The target is a bacterial CheW-like domain-containing protein.

Target sequence: MPDFPTGPGKKILDQVRRTQQDQLASETIDSPLQQYLSFLLNEDWYGLSVYHLVEVLPPPKITRVPSVPDHILGVINLRGEVLSTIDLKRFFGLPQGESTEDQAIVVVEHAGVRTGLLVDDIGDLVDLAPEDLSEEPLLAGTSQRVFFEGAAPWGEGFLTIIRPEGIFQAEGMYSYQG

Starting minibinder: DARYRRKLPLMLALVKEVYGGSMKAFLRDMRAELGPDATDEDLFREIRIDEDLEAAREYFRRLAAKR

Predicted complex (target, then binder):
Amino acid sequence: MPDFPTGPGKKILDQVRRTQQDQLASETIDSPLQQYLSFLLNEDWYGLSVYHLVEVLPPPKITRVPSVPDHILGVINLRGEVLSTIDLKRFFGLPQGESTEDQAIVVVEHAGVRTGLLVDDIGDLVDLAPEDLSEEPLLAGTSQRVFFEGAAPWGEGFLTIIRPEGIFQAEGMYSYQG
Amino acid sequence: DARYRRKLPLMLALVKEVYGGSMKAFLRDMRAELGPDATDEDLFREIRIDEDLEAAREYFRRLAAKR
């Protein structure tokens, strides 16, 4: 390869060298790790990529709106922006449990639209390679691929990764802007 | 908008480095110090994580050590 004497070419070359050094340090991994935020729905762990994460809030006072599906809790006001909120357990058809003080709202964004996701508890930041996710459905059916990327072993069980794009596509007509 | 996306990676790095990745423990300490309704804006205003990350790390290391 020809050498780059100065300017933008040098910056690109330096960036290539750094990438090669990082790959040598991670010889057992073909893909870069991605970071996920884990959270509980009932007794099962779920996660989503921090790429979509905006903020984690304690559950604020949610303003109920009429004539929406049961999984739409209502709206919240986040610094002047009105966001819809979704009960993920209702959205996925999971059993309902009692509310606890560990509940949180995970604010996510896709394509400039934000929504809040009610979860039962917040967990950890988890690093996974994409190839560590099993795409075998936890439940049968094509709809599972719309909402889930897969699952990986984690702790004594599994971490099921949500595909937020599926949630936003299903909720597109109910989104609110602040 | 863009300000929250730019500041989030700094907060996640702090969670990883000081709390071993426990977002729950970090949020608990933050809210104990800044109030139960504290937000990312309060965190950046009061602790100035975006201005001096190492000072913020030291601050939260002291909080974590109290537990």
């Amino acid at each position: 390869m020809p050498d780059f004497p100065t300017g933008p070419g040098k910056k690109i070359l330096d960036q290539v060298r750094r990438t090669q050094q990082d790959q040598l340090a991670s010889e057992t991994i073909d893909s870069p790790l991605q970071q996920y935020l884990s959270f509980l729905l009932n007794e099962d762990w779920y996660g989503l990529s921090v790429y979509h994460l905006v903020e984690v809030l304690p559950p604020p006072k949610i303003t109920r709106v009429p004539s929406v599906p049961d999984h739409i809790l209502g709206v919240i006001n986040l610094r002047g922006e009105v966001l819809s909120t979704i009960d993920l357990k209702r959205f996925f058809g999971l059993p309902q449990g009692e509310s606890t003080e560990d509940q949180a709202i995970v604010v996510v964004e896709h394509a400039g639209v934000r929504t809040g996701l009610l979860v039962d508890d917040i967990g950890d930041l988890v690093d996974l390679a994409p190839e560590d996710l099993s795409e075998e459905p936890l439940l049968a059916g094509t709809s599972q691929r719309v909402f889930f990327e897969g699952a990986a072993p984690w702790g004594e069980g599994f971490l099921t990764i949500i595909r937020p794009e599926g949630i936003f596509q299903a909720e597109g007509m109910y989104s609110y802007q602040g | 908008d863009a300000r929250y996306r730019r500041k989030l990676p700094l907060m996640l790095a702090l969670v990883k480095e000081v709390y071993g990745g426990s977002m729950k423990a970090f949020l608990r300490d933050m809210r104990a110090e800044l109030g139960p309704d504290a937000t990312d804006e309060d965190l950046f205003r009061e602790i100035r994580i975006d201005e001096d990350l190492e000072a913020a790390r030291e601050y939260f290391r002291r909080l974590a050590a109290k537990r």

All structures and outcomes described here were predicted by computer, and none was measured.

## Mutant 1: K16I

Under the K16I edit, the predicted interaction with the target was strongly disfavoured. K16, in the binder's first helix, had formed a salt bridge with target D127, which isoleucine cannot do. The mutant could not be placed reliably, suggesting that this charge pair helped position the binder.

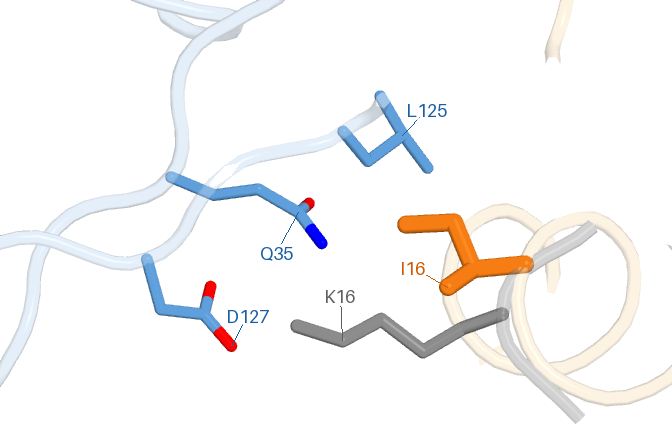
K16I, overlaid on the parent pose near target Q35, L125 and D127, with the old side chain gray, the new one orange and target residues blue. Throughout, dashed lines are the polar contacts of just the one model drawn; some don't hold up in repeat predictions, and the text doesn't count them.

## Mutant 2: M23D+T39Y

The M23D+T39Y mutant was predicted to bind far less strongly than the parent sequence, and its placement was uncertain. M23, in the second helix, had rested against target L37 and I122, whereas loop residue T39 only grazed target E55 and R79. Burying a charge among hydrophobic groups was a plausible cause, although the edits were not separated.

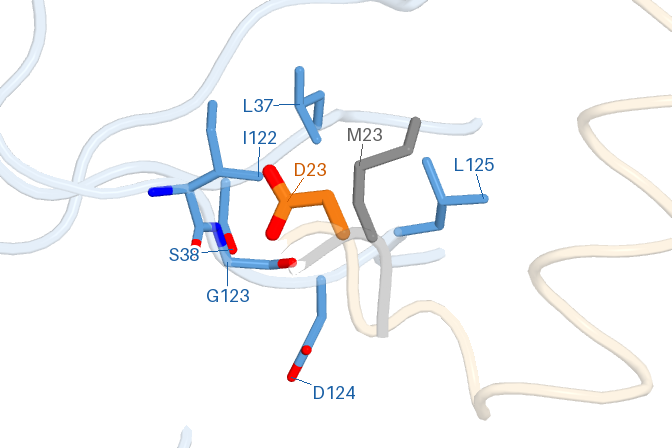
M23D, overlaid on the parent pose near target L37, I122 and L125.

## Mutant 3: R31K

With R31K, predicted affinity fell sharply. Lysine kept this second-helix position's contact with target P58 but lost its hydrogen bond to the backbone of target V56. Since the charge was unchanged, arginine's longer reach and branched hydrogen-bonding group probably mattered.

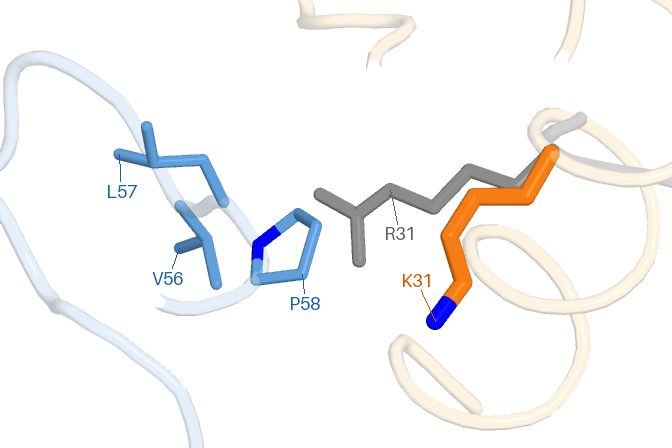
R31K beside target V56, L57 and P58.

## Mutant 4: K7Q

Under K7Q, the modelled interaction was favoured, and the mutant became the parent sequence. Neither side chain at this first-helix position touched the target consistently. Binder M23 exchanged its contact with target I122 for one with L125, but the contacts offered no clear explanation for the gain.

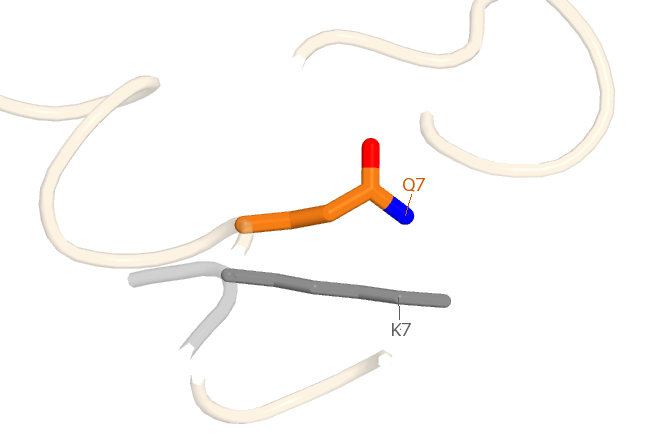
K7Q, with the old binder overlaid on the new pose and no target residue close enough to draw.

## Mutant 5: L27G

The L27G mutant appeared in the prediction to bind far more weakly than the parent sequence. L27 had lain against target V56; with glycine, no dependable binding arrangement emerged. Removing the side chain probably left a hydrophobic gap, and glycine may also have loosened the second helix.

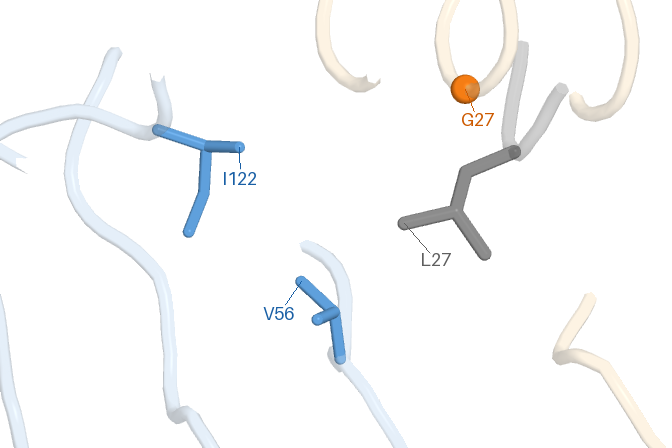
L27G beside target V56 and I122.

## Mutant 6: K16F

When K16F was introduced, computed affinity dropped steeply. The lysine had touched target L125 while pairing with D127, and without it the binder again lacked a reliable placement. Branched and aromatic hydrophobic replacements had now fared alike, pointing to a need for the positive charge.

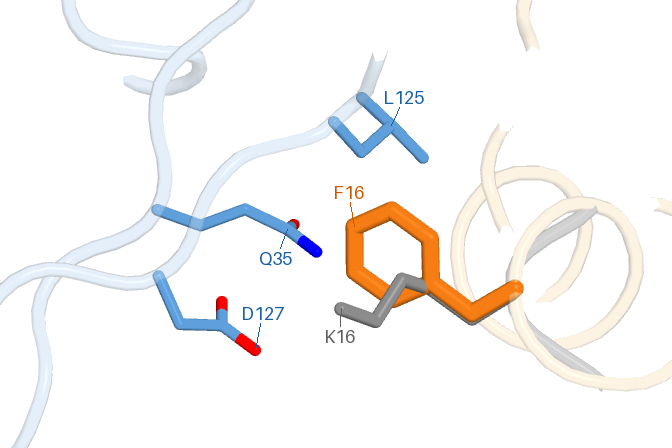
K16F, overlaid on the parent pose near target Q35, L125 and D127.

## Mutant 7: E41L+D52S

Under E41L+D52S, the predicted interaction was heavily disfavoured. In the third helix, leucine replaced E41's salt bridge to target R79 with simple contact against R79 and E55. Loop position 52, previously without a steady partner, met target V16, R17 and T19. The binder shifted, losing backbone hydrogen bonds from its K24 to target G123 and its D40 to target E55. These losses may have outweighed the new contacts, but neither edit could be singled out.

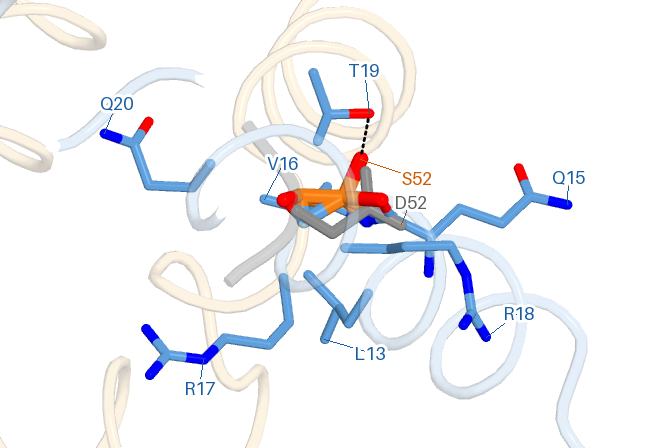
D52S near target V16, R17 and T19, with the old binder overlaid on the new pose.

## Mutant 8: P9Q+E41G

The P9Q+E41G mutant was predicted to bind more strongly than the parent sequence, and replaced it. G41 gave up the salt bridge to target R79, and its backbone hydrogen-bonded to target E55. Position 9 still had no steady partner, but binder Y4 and R5 gained hydrogen bonds to the backbone of target V54 and V50, respectively. Removing proline may have let the first helix settle, though either edit could have contributed.

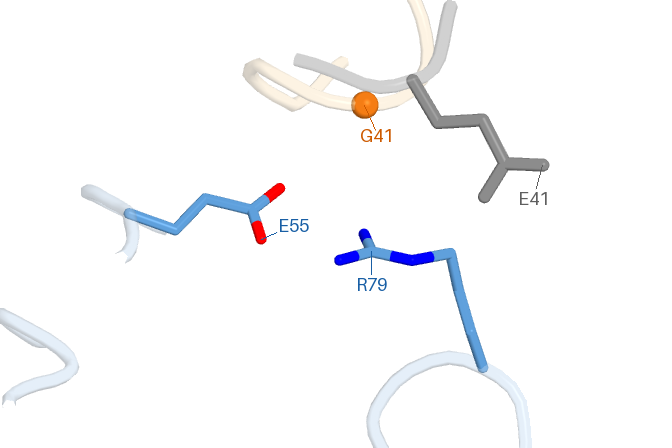
E41G beside target E55 and R79.

## Mutant 9: R5P+R45H

With R5P+R45H, modelled affinity fell a long way. R5 had hydrogen-bonded to the backbone of target V50, Y51 and L53; proline kept none of these bonds, and binder Y4 also lost its hold. H45, in the third helix, removed a close approach of like charges with target R79. That relief should have helped, so proline was the likelier cause, though it was not tested alone.

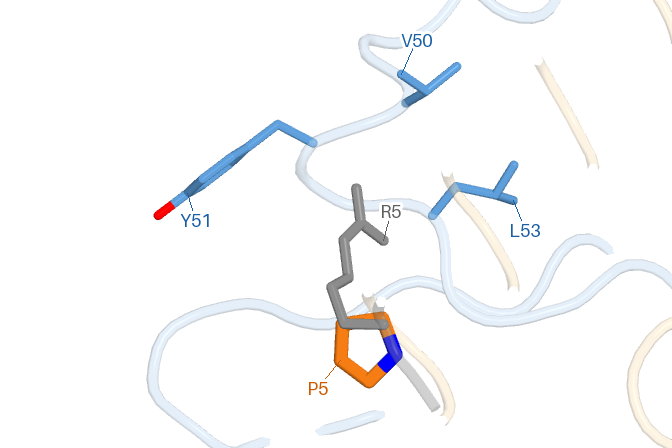
R5P beside target V50, Y51 and L53.

## Mutant 10: D40F

Under D40F, the computed interaction was favoured, and the edit was carried forward. D40 had placed a negative charge beside target E55. Phenylalanine preserved the backbone hydrogen bond to E55 and spread across target V54, E55 and V56. Covering this partly hydrophobic strand while removing an ill-matched charge probably outweighed the contacts lost at binder Y4, L8 and T39.

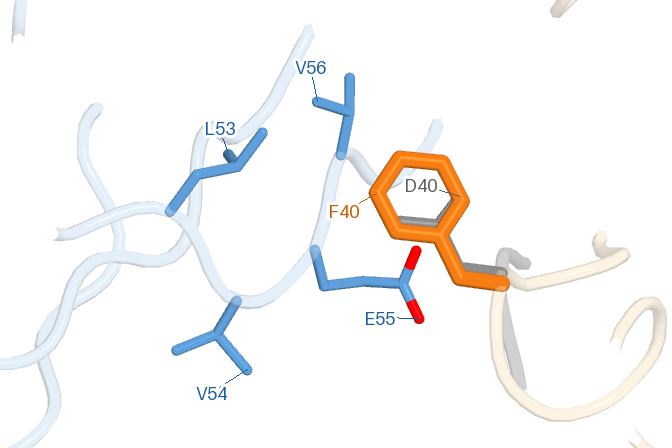
D40F beside target L53, V54, E55 and V56.

## Mutant 11: Q9M+G41E

The Q9M+G41E mutant was expected to bind about as strongly as the parent sequence, which was retained. M9 only brushed target V50. E41 restored its salt bridge to target R79, and binder D42 formed another. The absence of a gain suggested that pairing with R79 added little.

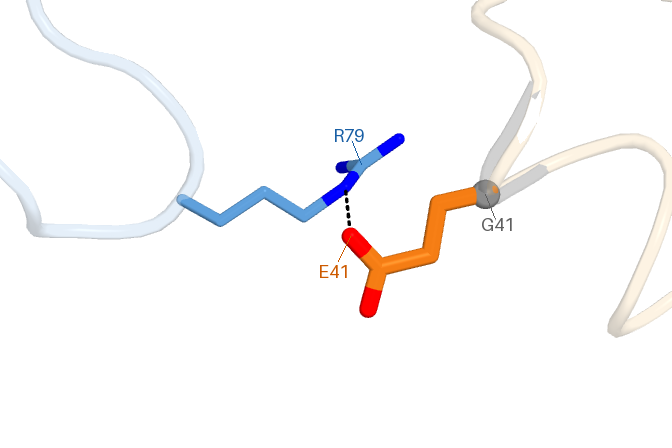
G41E near target R79, with the old binder overlaid on the new pose.

## Mutant 12: M23R+L27N

When M23R+L27N was introduced, predicted affinity fell sharply. The binder adopted a different pose: R23 left target L37 and L125 for a salt bridge with D121, while N27 left target V56 and only skimmed P58, P59 and E101. The new polar contacts apparently could not replace the two hydrophobic anchors.

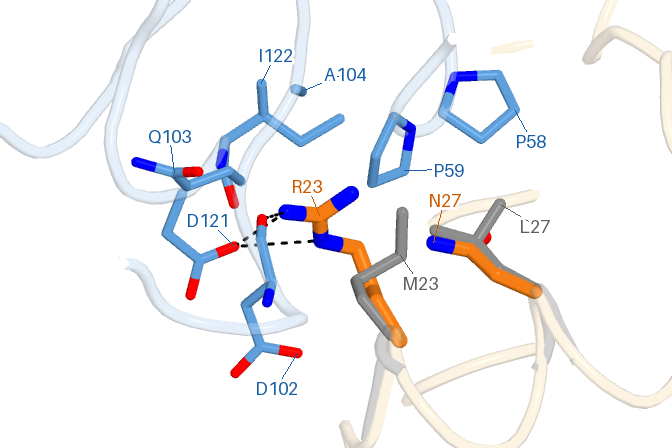
M23R+L27N near target P58, D102, D121 and I122, with the old binder overlaid on the new pose.

## Mutant 13: Y4E

Under Y4E, the modelled interaction was essentially unaffected, and the edit was not kept. Y4 had leaned on target V54 and hydrogen-bonded to its backbone; glutamate instead formed a salt bridge with target R114. This end of the first helix seemed able to use either partner.

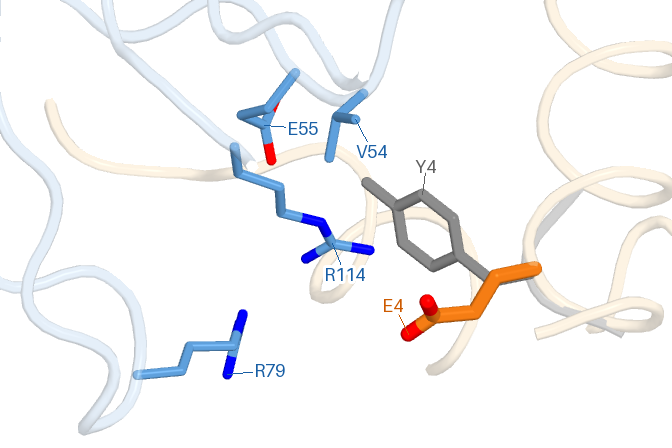
Y4E beside target V54, E55, R79 and R114.

## Mutant 14: V15F

The V15F mutant was predicted to bind much less strongly than the parent sequence. Phenylalanine still touched target L125 from the first helix, but binder M23 lost its own contact there, and both M23 and K24 lost their backbone hydrogen bonds to target G123. The larger ring probably wedged the second helix away from the strand.

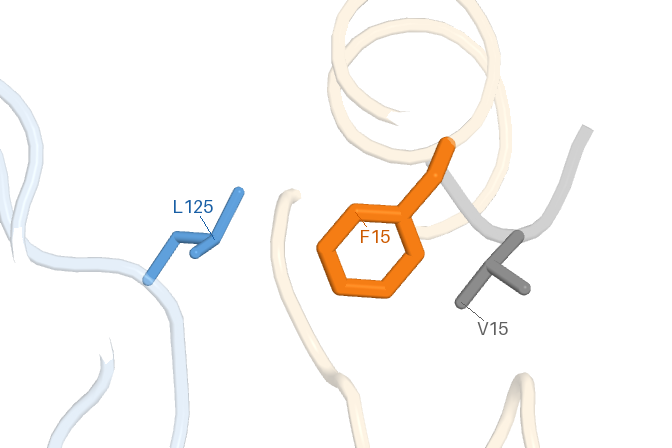
V15F beside target L125.

## Mutant 15: T39I

With T39I, computed affinity held steady, and the parent sequence stayed in place. Isoleucine kept threonine's contact with target E55 and also reached R79. Extra hydrophobic surface evidently offered little between these charged side chains.

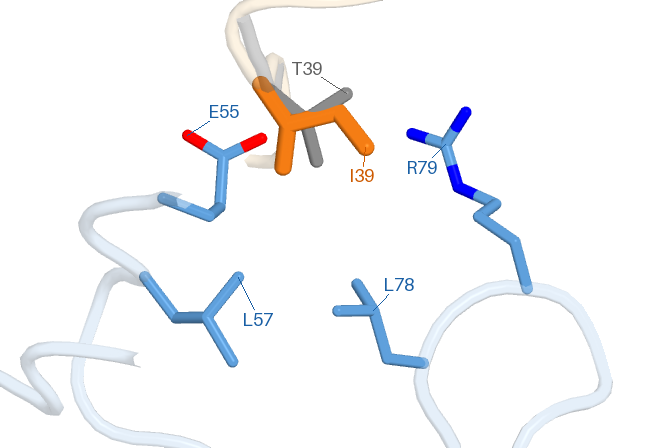
T39I beside target E55, L57, L78 and R79.

## Mutant 16: K24R

Under K24R, the predicted interaction was about unchanged, and the edit was not adopted. K24 had formed salt bridges with target D102 and D121. Arginine kept the D121 bridge and the backbone bond to target G123, and traded D102 for a hydrogen bond to the backbone of target I122. Either basic residue seemed to suit this acidic patch.

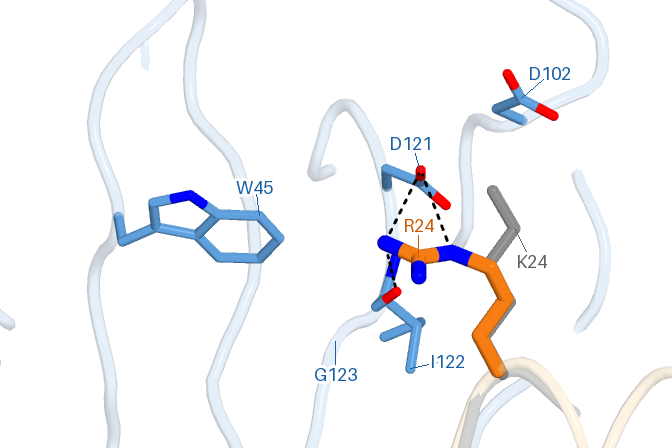
K24R beside target D102, D121, I122 and G123.

## What the predictions favoured

The best design was mutant 10, carrying K7Q+P9Q+D40F+E41G. Its interface was modelled with confidence, and its predicted binding was far stronger than that of the starting design.

Final sequence: DARYRRQLQLMLALVKEVYGGSMKAFLRDMRAELGPDATFGDLFREIRIDEDLEAAREYFRRLAAKR

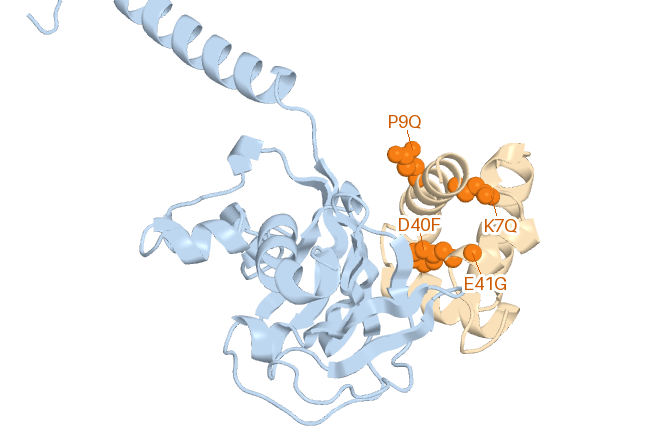
The final complex, with the target pale blue, the binder pale orange and side chains differing from the start as orange spheres.

The predictions favoured a close fit along two target strands. On one, binder G21, M23 and K24 made backbone hydrogen bonds to target L125 and G123, while binder L12, V15 and M23 gathered around L125. A compact side chain suited position 15, and a hydrophobic one apparently suited 23. Positive charges flanked this patch: lysine at 16 for target D127, and lysine or arginine at 24 for target D121.

On the other strand, target V54 to V56, the models favoured leucine at binder position 27 and phenylalanine at 40. Arginine at 31, and probably at 5, supplied hydrogen bonds to exposed target backbone. Binder positions 4 and 39 tolerated the changes tried, and salt bridges to target R79 appeared dispensable.

The changes to avoid, by these predictions, were hydrophobic residues at binder position 16, a bulky ring at 15, glycine at 27 and lysine at 31. Paired edits also argued, less directly, against charged or polar residues at 23 and 27 and proline at 5.